The problem this site posed was a mixed surface: two exposed aromatic rings, a tryptophan and a phenylalanine, stood among small polar loop residues, with a proline and an arginine close by. A binder had to cover the greasy rings while still satisfying the polar groups around them. The target was CusF, a bacterial protein that handles copper and silver in a metal efflux system, and the binder was a nanobody. All structures and changes in binding described here are a computational model's predictions; none was observed in an experiment.

Target, CusF: MKNTFVRFAAVAALSLAAITAQATVNTYQAHGSVVAVNAADQTITVKQDAVSELGWPARTFTYKANGSNVLNGIEAGQTVDVKFTSSNTFNANAHFVTPVSQ
Binder, starting nanobody: QVQLVESGGGLVQAGGSLRLSCAASGRTSGIYDMGWFRQAPGKEREFVAAIRWSSGKTYYADSVKGRFTISRDNAKNTVYLQMNSLKPEDTAVYYCAATVIETSGGDSEFIPYWGQGTQVTVSS

In silico complex, binder last:
């Protein structure tokens, strides 16, 4: 096991989403404020900054949570970073939602 | 406004092929992505395939990779879905979708537009 892979594996090992990472390899990050959380649908709506890697302007967008724990403790009004996979502008799966200070 | 009109749905035997078309009209200069969703009875609408209008880059759900091909004709503002090796589980209403960048009051938004849907039925 090489040291470089161990460092990356240690960061990724916090997630049971390893199976989902095998389905989509590209992960992106958005930053914004939570507009709504829908626990029944497992969705989160974020008024977010541009995601330049995807050519997305700033927009309000709804993510599907990729796991039951992704939205734990997340509430409307929080500022968050969202790590997600997406192949287009129609949908995206949030793998991690991390509150940020402020 | 953008209007989307689907065509090409129908009944087909398992293992067969079908091609869907979707023509966009109206204010089409802002089209960013076009694609296809489907909804089987009792299920939620799910993503099938999409194409980035500017680059032609294509995107597929895992369940259709290798069997379905999305393509476009920019001159006709038309997207196609070639469906090969069809299975009974591909039975659904197929919806054309577009995201369009529209500017209002200095702000830009991605506005979704949907077609009315076309039925695809795959018999065993």

Residues were numbered sequentially along each chain shown, not by an antibody scheme. On the target, the rings were W56 and F90. P57 and R59 lay near the first, and S87, N88, T89 and N91 flanked the second. Each variant was compared with the parent, meaning the best design so far, which at first was the starting nanobody.

Versus the parent, the T99I variant was probably the stronger binder, and I99 was carried forward. Position 99 lay in the binder's CDR3. The starting nanobody had no placement the model could trust, so the old threonine's contacts were unknown. In the new model, I99 lay against the target's F90. A larger, wholly nonpolar side chain probably suited that aromatic ring better than threonine did.

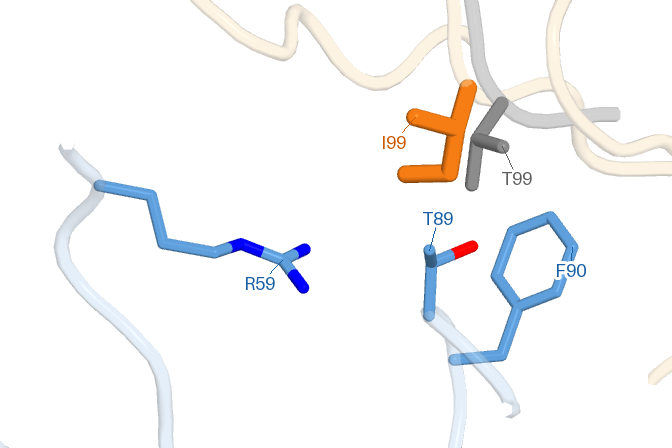
Close-up of T99I, with the old side chain in gray, the new one in orange, and the target's R59, T89 and F90 in blue. The close-ups each come from a single predicted structure, whose polar contacts are dashed; only those that persist from model to model count as bonds in the text.

On the target, the D33T variant was predicted to associate less readily than the parent, so D33 was kept. This CDR1 residue hydrogen-bonded to the target's T89 and touched T89 and F90, and T33 did the same. The differences lay elsewhere: the binding pose shifted, binder F47 lost its contact with target N91, and binder R52 lost a hydrogen bond to the backbone of S87. Those losses may account for the result better than the threonine itself.

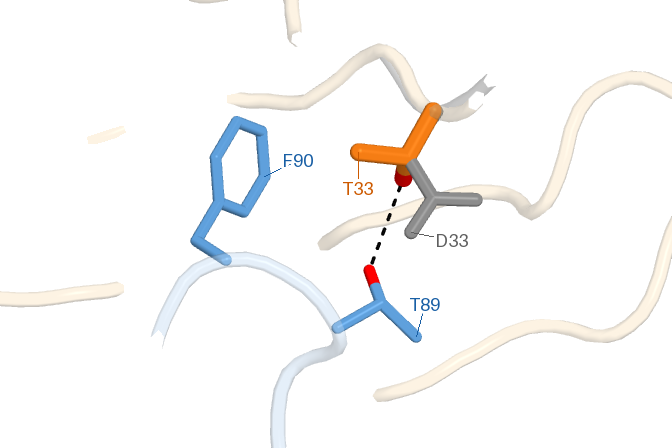
Close-up of D33T, with the old binder laid onto the new pose and the target's T89 and F90 shown.

The read on F110L was a probable large loss in affinity, and F110 stayed. In the parent, this CDR3 phenylalanine lay across the target's W56, P57, R59 and T89, the broadest contact of any binder residue edited so far. With L110, the model found no placement it could trust. Leucine is nonpolar too, but it lacks an aromatic ring, which was probably what this patch needed.

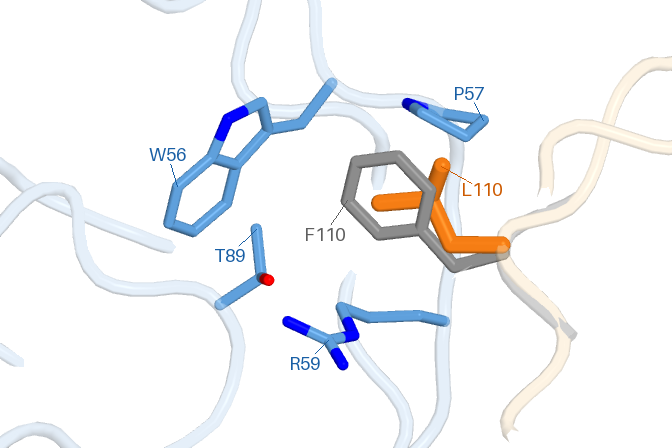
Close-up of F110L, with the variant laid onto the earlier design's pose and the target's W56, P57, R59 and T89 shown.

What was modelled next was D33I, and it appeared to impair binding to the target severely; the parent was unchanged. D33 had bonded to T89 while resting against T89 and F90. With I33, no dependable pose emerged. An isoleucine side chain cannot hydrogen-bond, so T89 may have been left without its partner. Threonine, which kept that bond in the same parent, had been predicted to cost less.

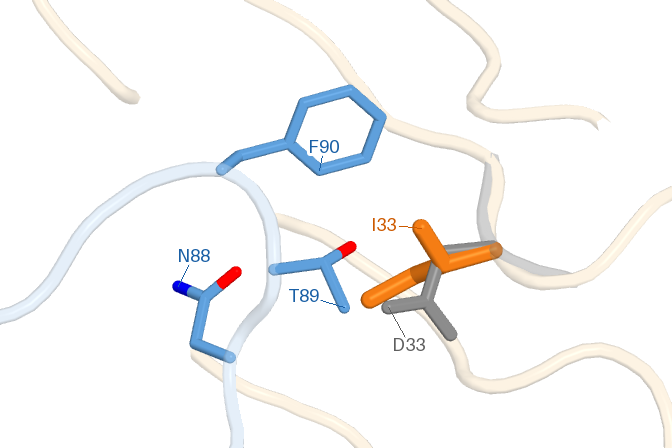
Close-up of D33I, with the variant laid onto the earlier design's pose and the target's N88, T89 and F90 shown.

For this binder, G35L, A98L and I99V together were predicted to hinder binding badly, and none was kept. G35 in CDR1 and A98 in CDR3 had only grazed the target's F90, while I99 lay firmly against it. The triple variant had no reliable pose. Two of the edits added bulk and the third trimmed it, so this variant alone could not show which did the harm.

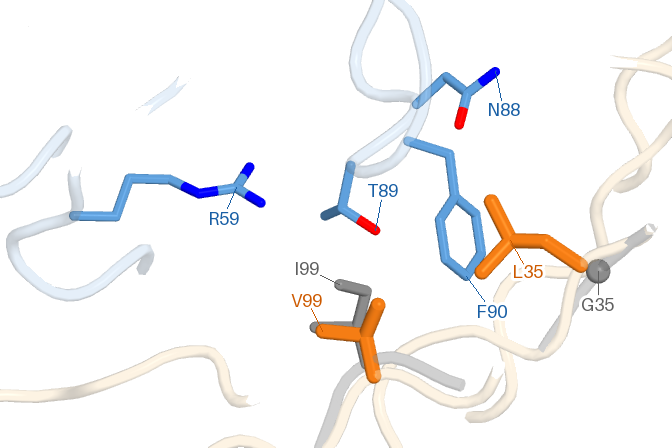
Close-up of G35L and I99V, with the variant laid onto the earlier design's pose and the target's R59, N88, T89 and F90 shown.

Versus the parent, the G35L variant was probably much the weaker binder, and G35 was retained. Here the edit stood alone, and it was enough to leave the model without a credible placement. The glycine had made only a marginal contact with F90. A leucine is far larger, and there was probably no room for it at this point in CDR1.

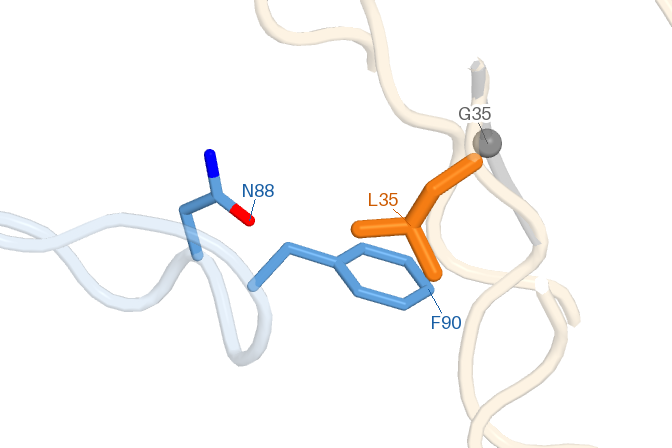
Close-up of G35L, with the variant laid onto the earlier design's pose and the target's N88 and F90 shown.

On the target, the Y59F variant was predicted to associate more readily than the parent, and F59 joined I99 in the new parent. The CDR2 tyrosine had hydrogen-bonded to the target's S87 and lain against S87 and N88. Phenylalanine gave up the bond but kept both packing contacts, in a somewhat shifted pose. The ring was probably worth more here than the hydroxyl.

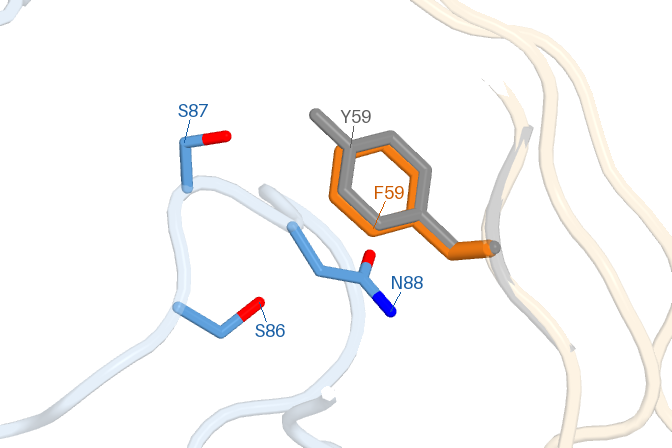
Close-up of Y59F, with the old binder laid onto the new pose and the target's S86, S87 and N88 shown.

The read on S108P was a probable large loss in affinity, and S108 was left in place. This CDR3 serine had rested against the target's P57. After the edit, no pose could be relied on. Proline stiffens the backbone, and the loop as it stood in this parent may not have tolerated that.

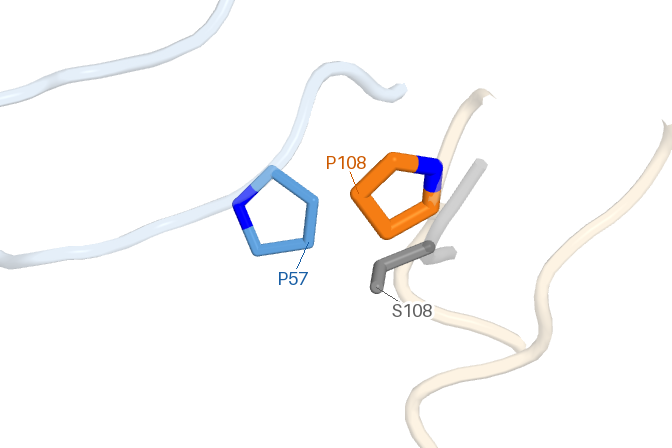
Close-up of S108P, with the target's P57 shown.

What was modelled next was D33T again, now in the parent carrying I99 and F59, and it appeared to impair binding to the target severely. D33 remained. The aspartate had made its usual hydrogen bond to T89 and packed on T89 and F90, whereas the variant gave no trustworthy pose. Threonine had been able to make those same contacts before, so the contacts do not explain why the predicted penalty was larger this time.

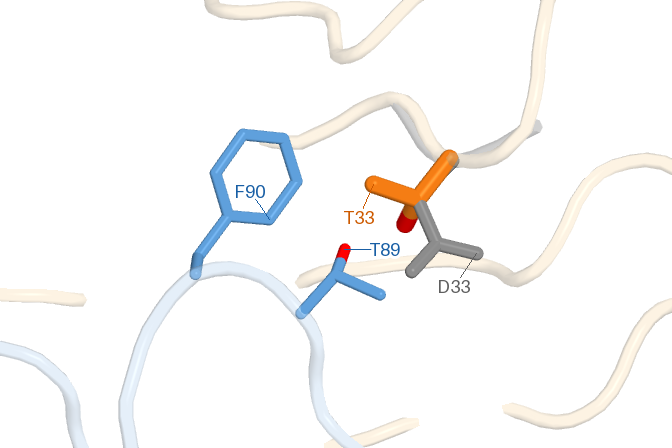
Close-up of D33T, with the variant laid onto the earlier design's pose and the target's T89 and F90 shown.

For this binder, Y32F, D33T and P112E together were predicted to help binding, and all three entered the parent. Y32, in CDR1, had hydrogen-bonded to the target's W56 and packed on W56 and T89; F32 lost the bond but packed on G55 as well. T33 kept the contacts of D33, and position 112 in CDR3 had no steady contact before or after. The pose shifted: I99 now reached T89, although F47's contact with N91 and R52's bond to the S87 backbone were lost. D33T had fared poorly alone, so the gain probably depended on its companions, but which one mattered was not isolated.

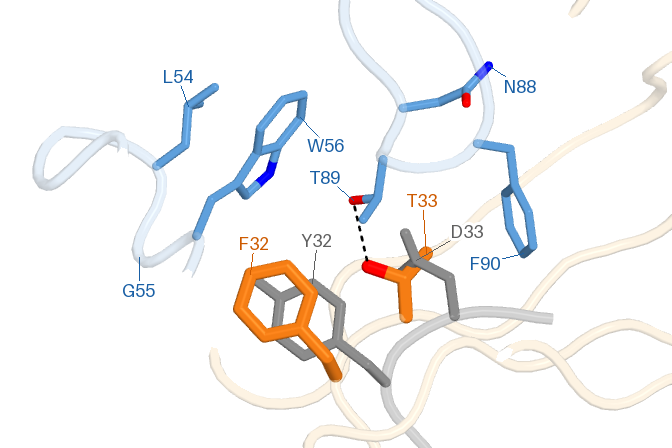
Close-up of Y32F and D33T, with the target's L54, G55, W56, N88, T89 and F90 shown.

Versus the parent, the variant with I99V, F110P and E112K was probably much the weaker binder, and nothing was carried over. I99 had covered the target's T89 and F90, F110 had spanned W56, P57, R59 and T89, and E112 had touched nothing steadily. The variant had no convincing pose. Losing the F110 ring was probably a large part of this, since F110L alone had also been predicted to be costly, but the three edits were not separated.

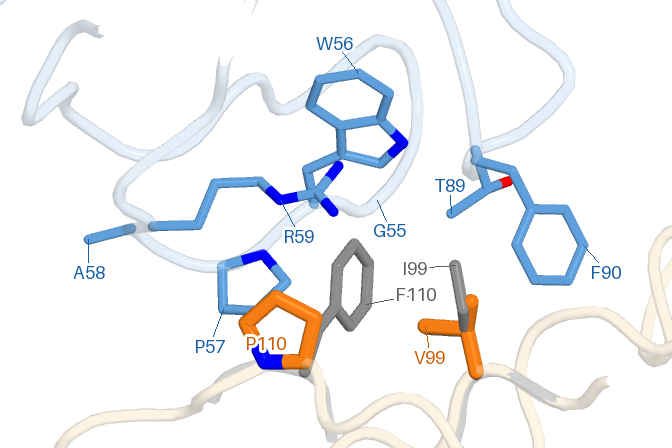
Close-up of F110P and I99V, with the variant laid onto the earlier design's pose and the target's G55, W56, P57, A58, R59, T89 and F90 shown.

On the target, the variant with F32Y, F59Y and I99V was predicted to associate less readily than the parent, which stood. Y32 gained a hydrogen bond to the backbone of L54 but no longer packed on G55. Y59 still lay on S87 and N88, V99 still lay on T89 and F90, and binder I101 newly met P57. The contacts were thus nearly preserved and do not clearly explain the decline. Valine's smaller size may have weakened the packing at F90.

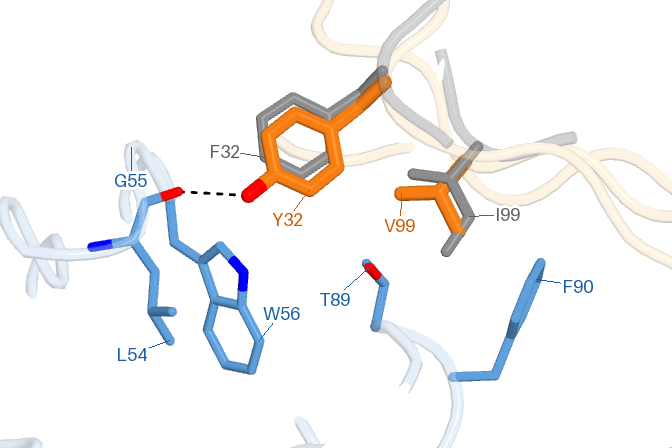
Close-up of F32Y and I99V, with the target's L54, G55, W56, T89 and F90 shown.

The read on S108P, repeated in the parent that now held F32, T33 and E112, was a probable gain in affinity, and P108 was carried forward. Serine and proline both packed on the target's P57, so the listed contacts do not account for the change. The stiffer residue may have suited the loop in this new setting, although it had not in the earlier one.

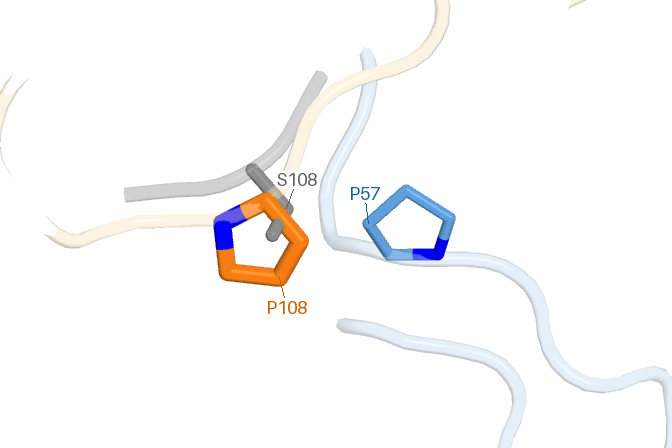
Close-up of S108P, with the target's P57 shown.

What was modelled next was F32Y, F59Y and I99V once more, now alongside P108, and the combination appeared to impair binding to the target severely. The parent kept F32 on G55, W56 and T89, F59 on S87 and N88, and I99 on T89 and F90. The variant had no pose worth trusting. Two edits restored polar hydroxyls and one removed bulk, a combination that probably suited these greasy contacts poorly, but no single edit could be blamed.

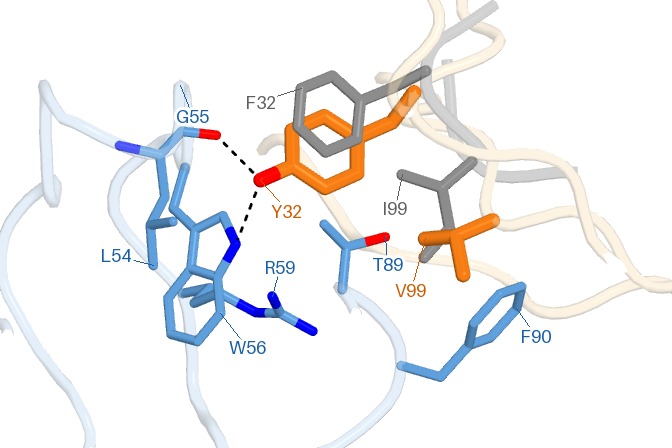
Close-up of F32Y and I99V, with the target's L54, G55, W56, R59, T89 and F90 shown.

For this binder, S55G was predicted to be close to binding-neutral, and the parent kept S55. Neither the CDR2 serine nor its glycine replacement made a steady contact with the target. An edit outside the interface would be expected to matter little unless it disturbed the loop, and there was no sign that it did.

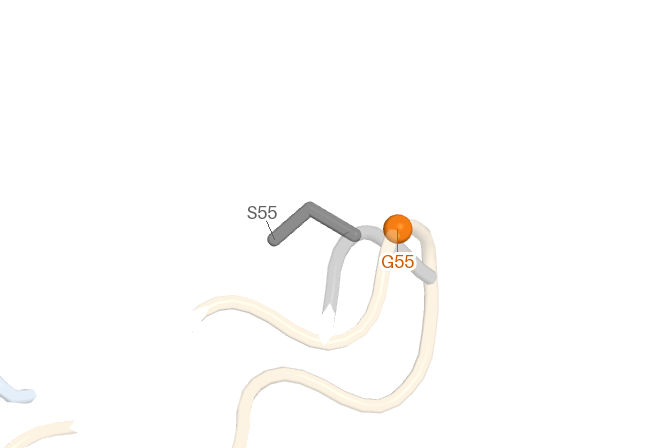
Close-up of S55G, where no target residue was close enough to be drawn.

Versus the parent, the variant with F32Y, R52Y and K57I was probably much the weaker binder, and all three edits were dropped. F32 had packed on G55, W56 and T89, R52 in CDR2 had hydrogen-bonded to T89, and K57 had only brushed N26. The model could not place the variant with confidence. Loss of the arginine's bond may have contributed, but the edits were not tested apart.

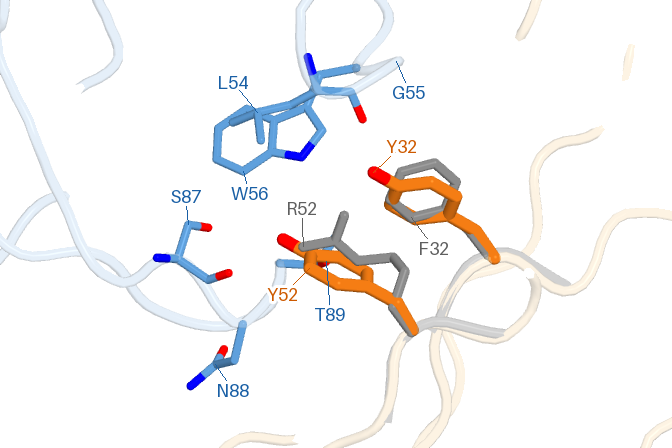
Close-up of F32Y and R52Y, with the variant laid onto the earlier design's pose and the target's L54, G55, W56, S87, N88 and T89 shown.

On the target, the variant with R52V, I101T and E109Y was predicted to associate far less readily than the parent, which was retained. V52 exchanged the bond to T89 for packing on L54. I101 had grazed G55 and T101 grazed P57, while position 109 lost a faint contact with P57. The pose shifted too: F32 moved from G55 and T89 onto P57 and R59, F59 gained L54, and T33 lost its bond to T89. With both hydrogen bonds to T89 gone, the new nonpolar contacts probably did not compensate.

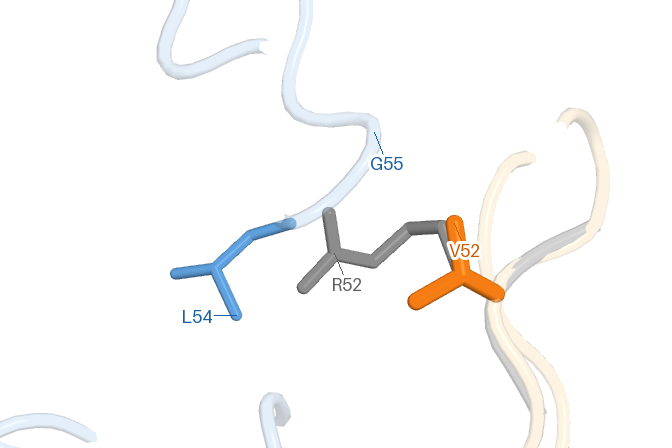
Close-up of R52V, with the old binder laid onto the new pose and the target's L54 and G55 shown.

The best design overall was therefore the parent carrying Y32F, D33T, Y59F, T99I, S108P and P112E. It was predicted to bind far better than the starting nanobody, through an interface modelled with moderate confidence.

Binder, best design: QVQLVESGGGLVQAGGSLRLSCAASGRTSGIFTMGWFRQAPGKEREFVAAIRWSSGKTFYADSVKGRFTISRDNAKNTVYLQMNSLKPEDTAVYYCAAIVIETSGGDPEFIEYWGQGTQVTVSS

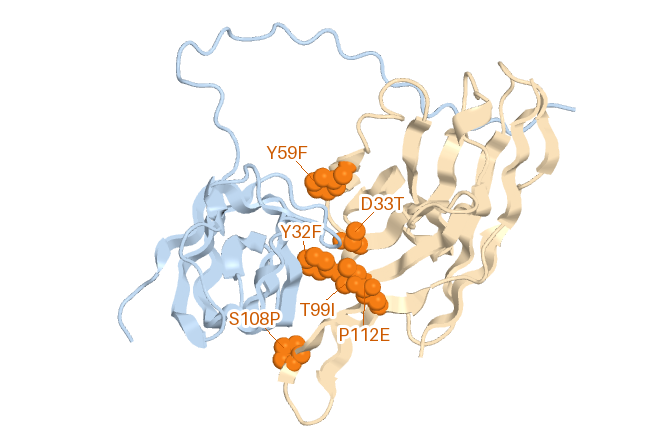
The whole final complex, with the target in pale blue, the binder in pale orange, and the side chains that differ from the start as orange spheres.

Taken together, the predictions favored a binder that met W56 and F90 with nonpolar side chains and kept a few polar contacts at T89. The clearest requirement was an aromatic ring at binder position 110, spread over W56, P57, R59 and T89: leucine alone was predicted to be very costly, and proline failed in company. Isoleucine at 99 was favored over threonine against F90; valine appeared only in losing combinations, so its own cost was uncertain. Phenylalanine at 59 was favored over tyrosine beside S87 and N88. Phenylalanine at 32 looked suitable over G55, W56 and T89, but it was never tested alone.

Around T89, the predictions favored a side chain at 33 that could hydrogen-bond while resting against F90. Aspartate and threonine both could, and which ranked higher depended on the rest of the design; isoleucine was predicted to do badly. Arginine at 52 supplied another bond to T89, and both variants that replaced it fared much worse, though always with other edits. Proline at 108, against P57, was favored only after 32, 33 and 112 had changed, so an edit that fails in one parent may merit another trial in a later one.

The main things to avoid were bulk at G35, where leucine alone was predicted to be very damaging, and loss of the ring at 110. Position 55, away from the interface, appeared free to vary between serine and glycine. The role of glutamate at 112, which touched nothing steadily, remained unresolved.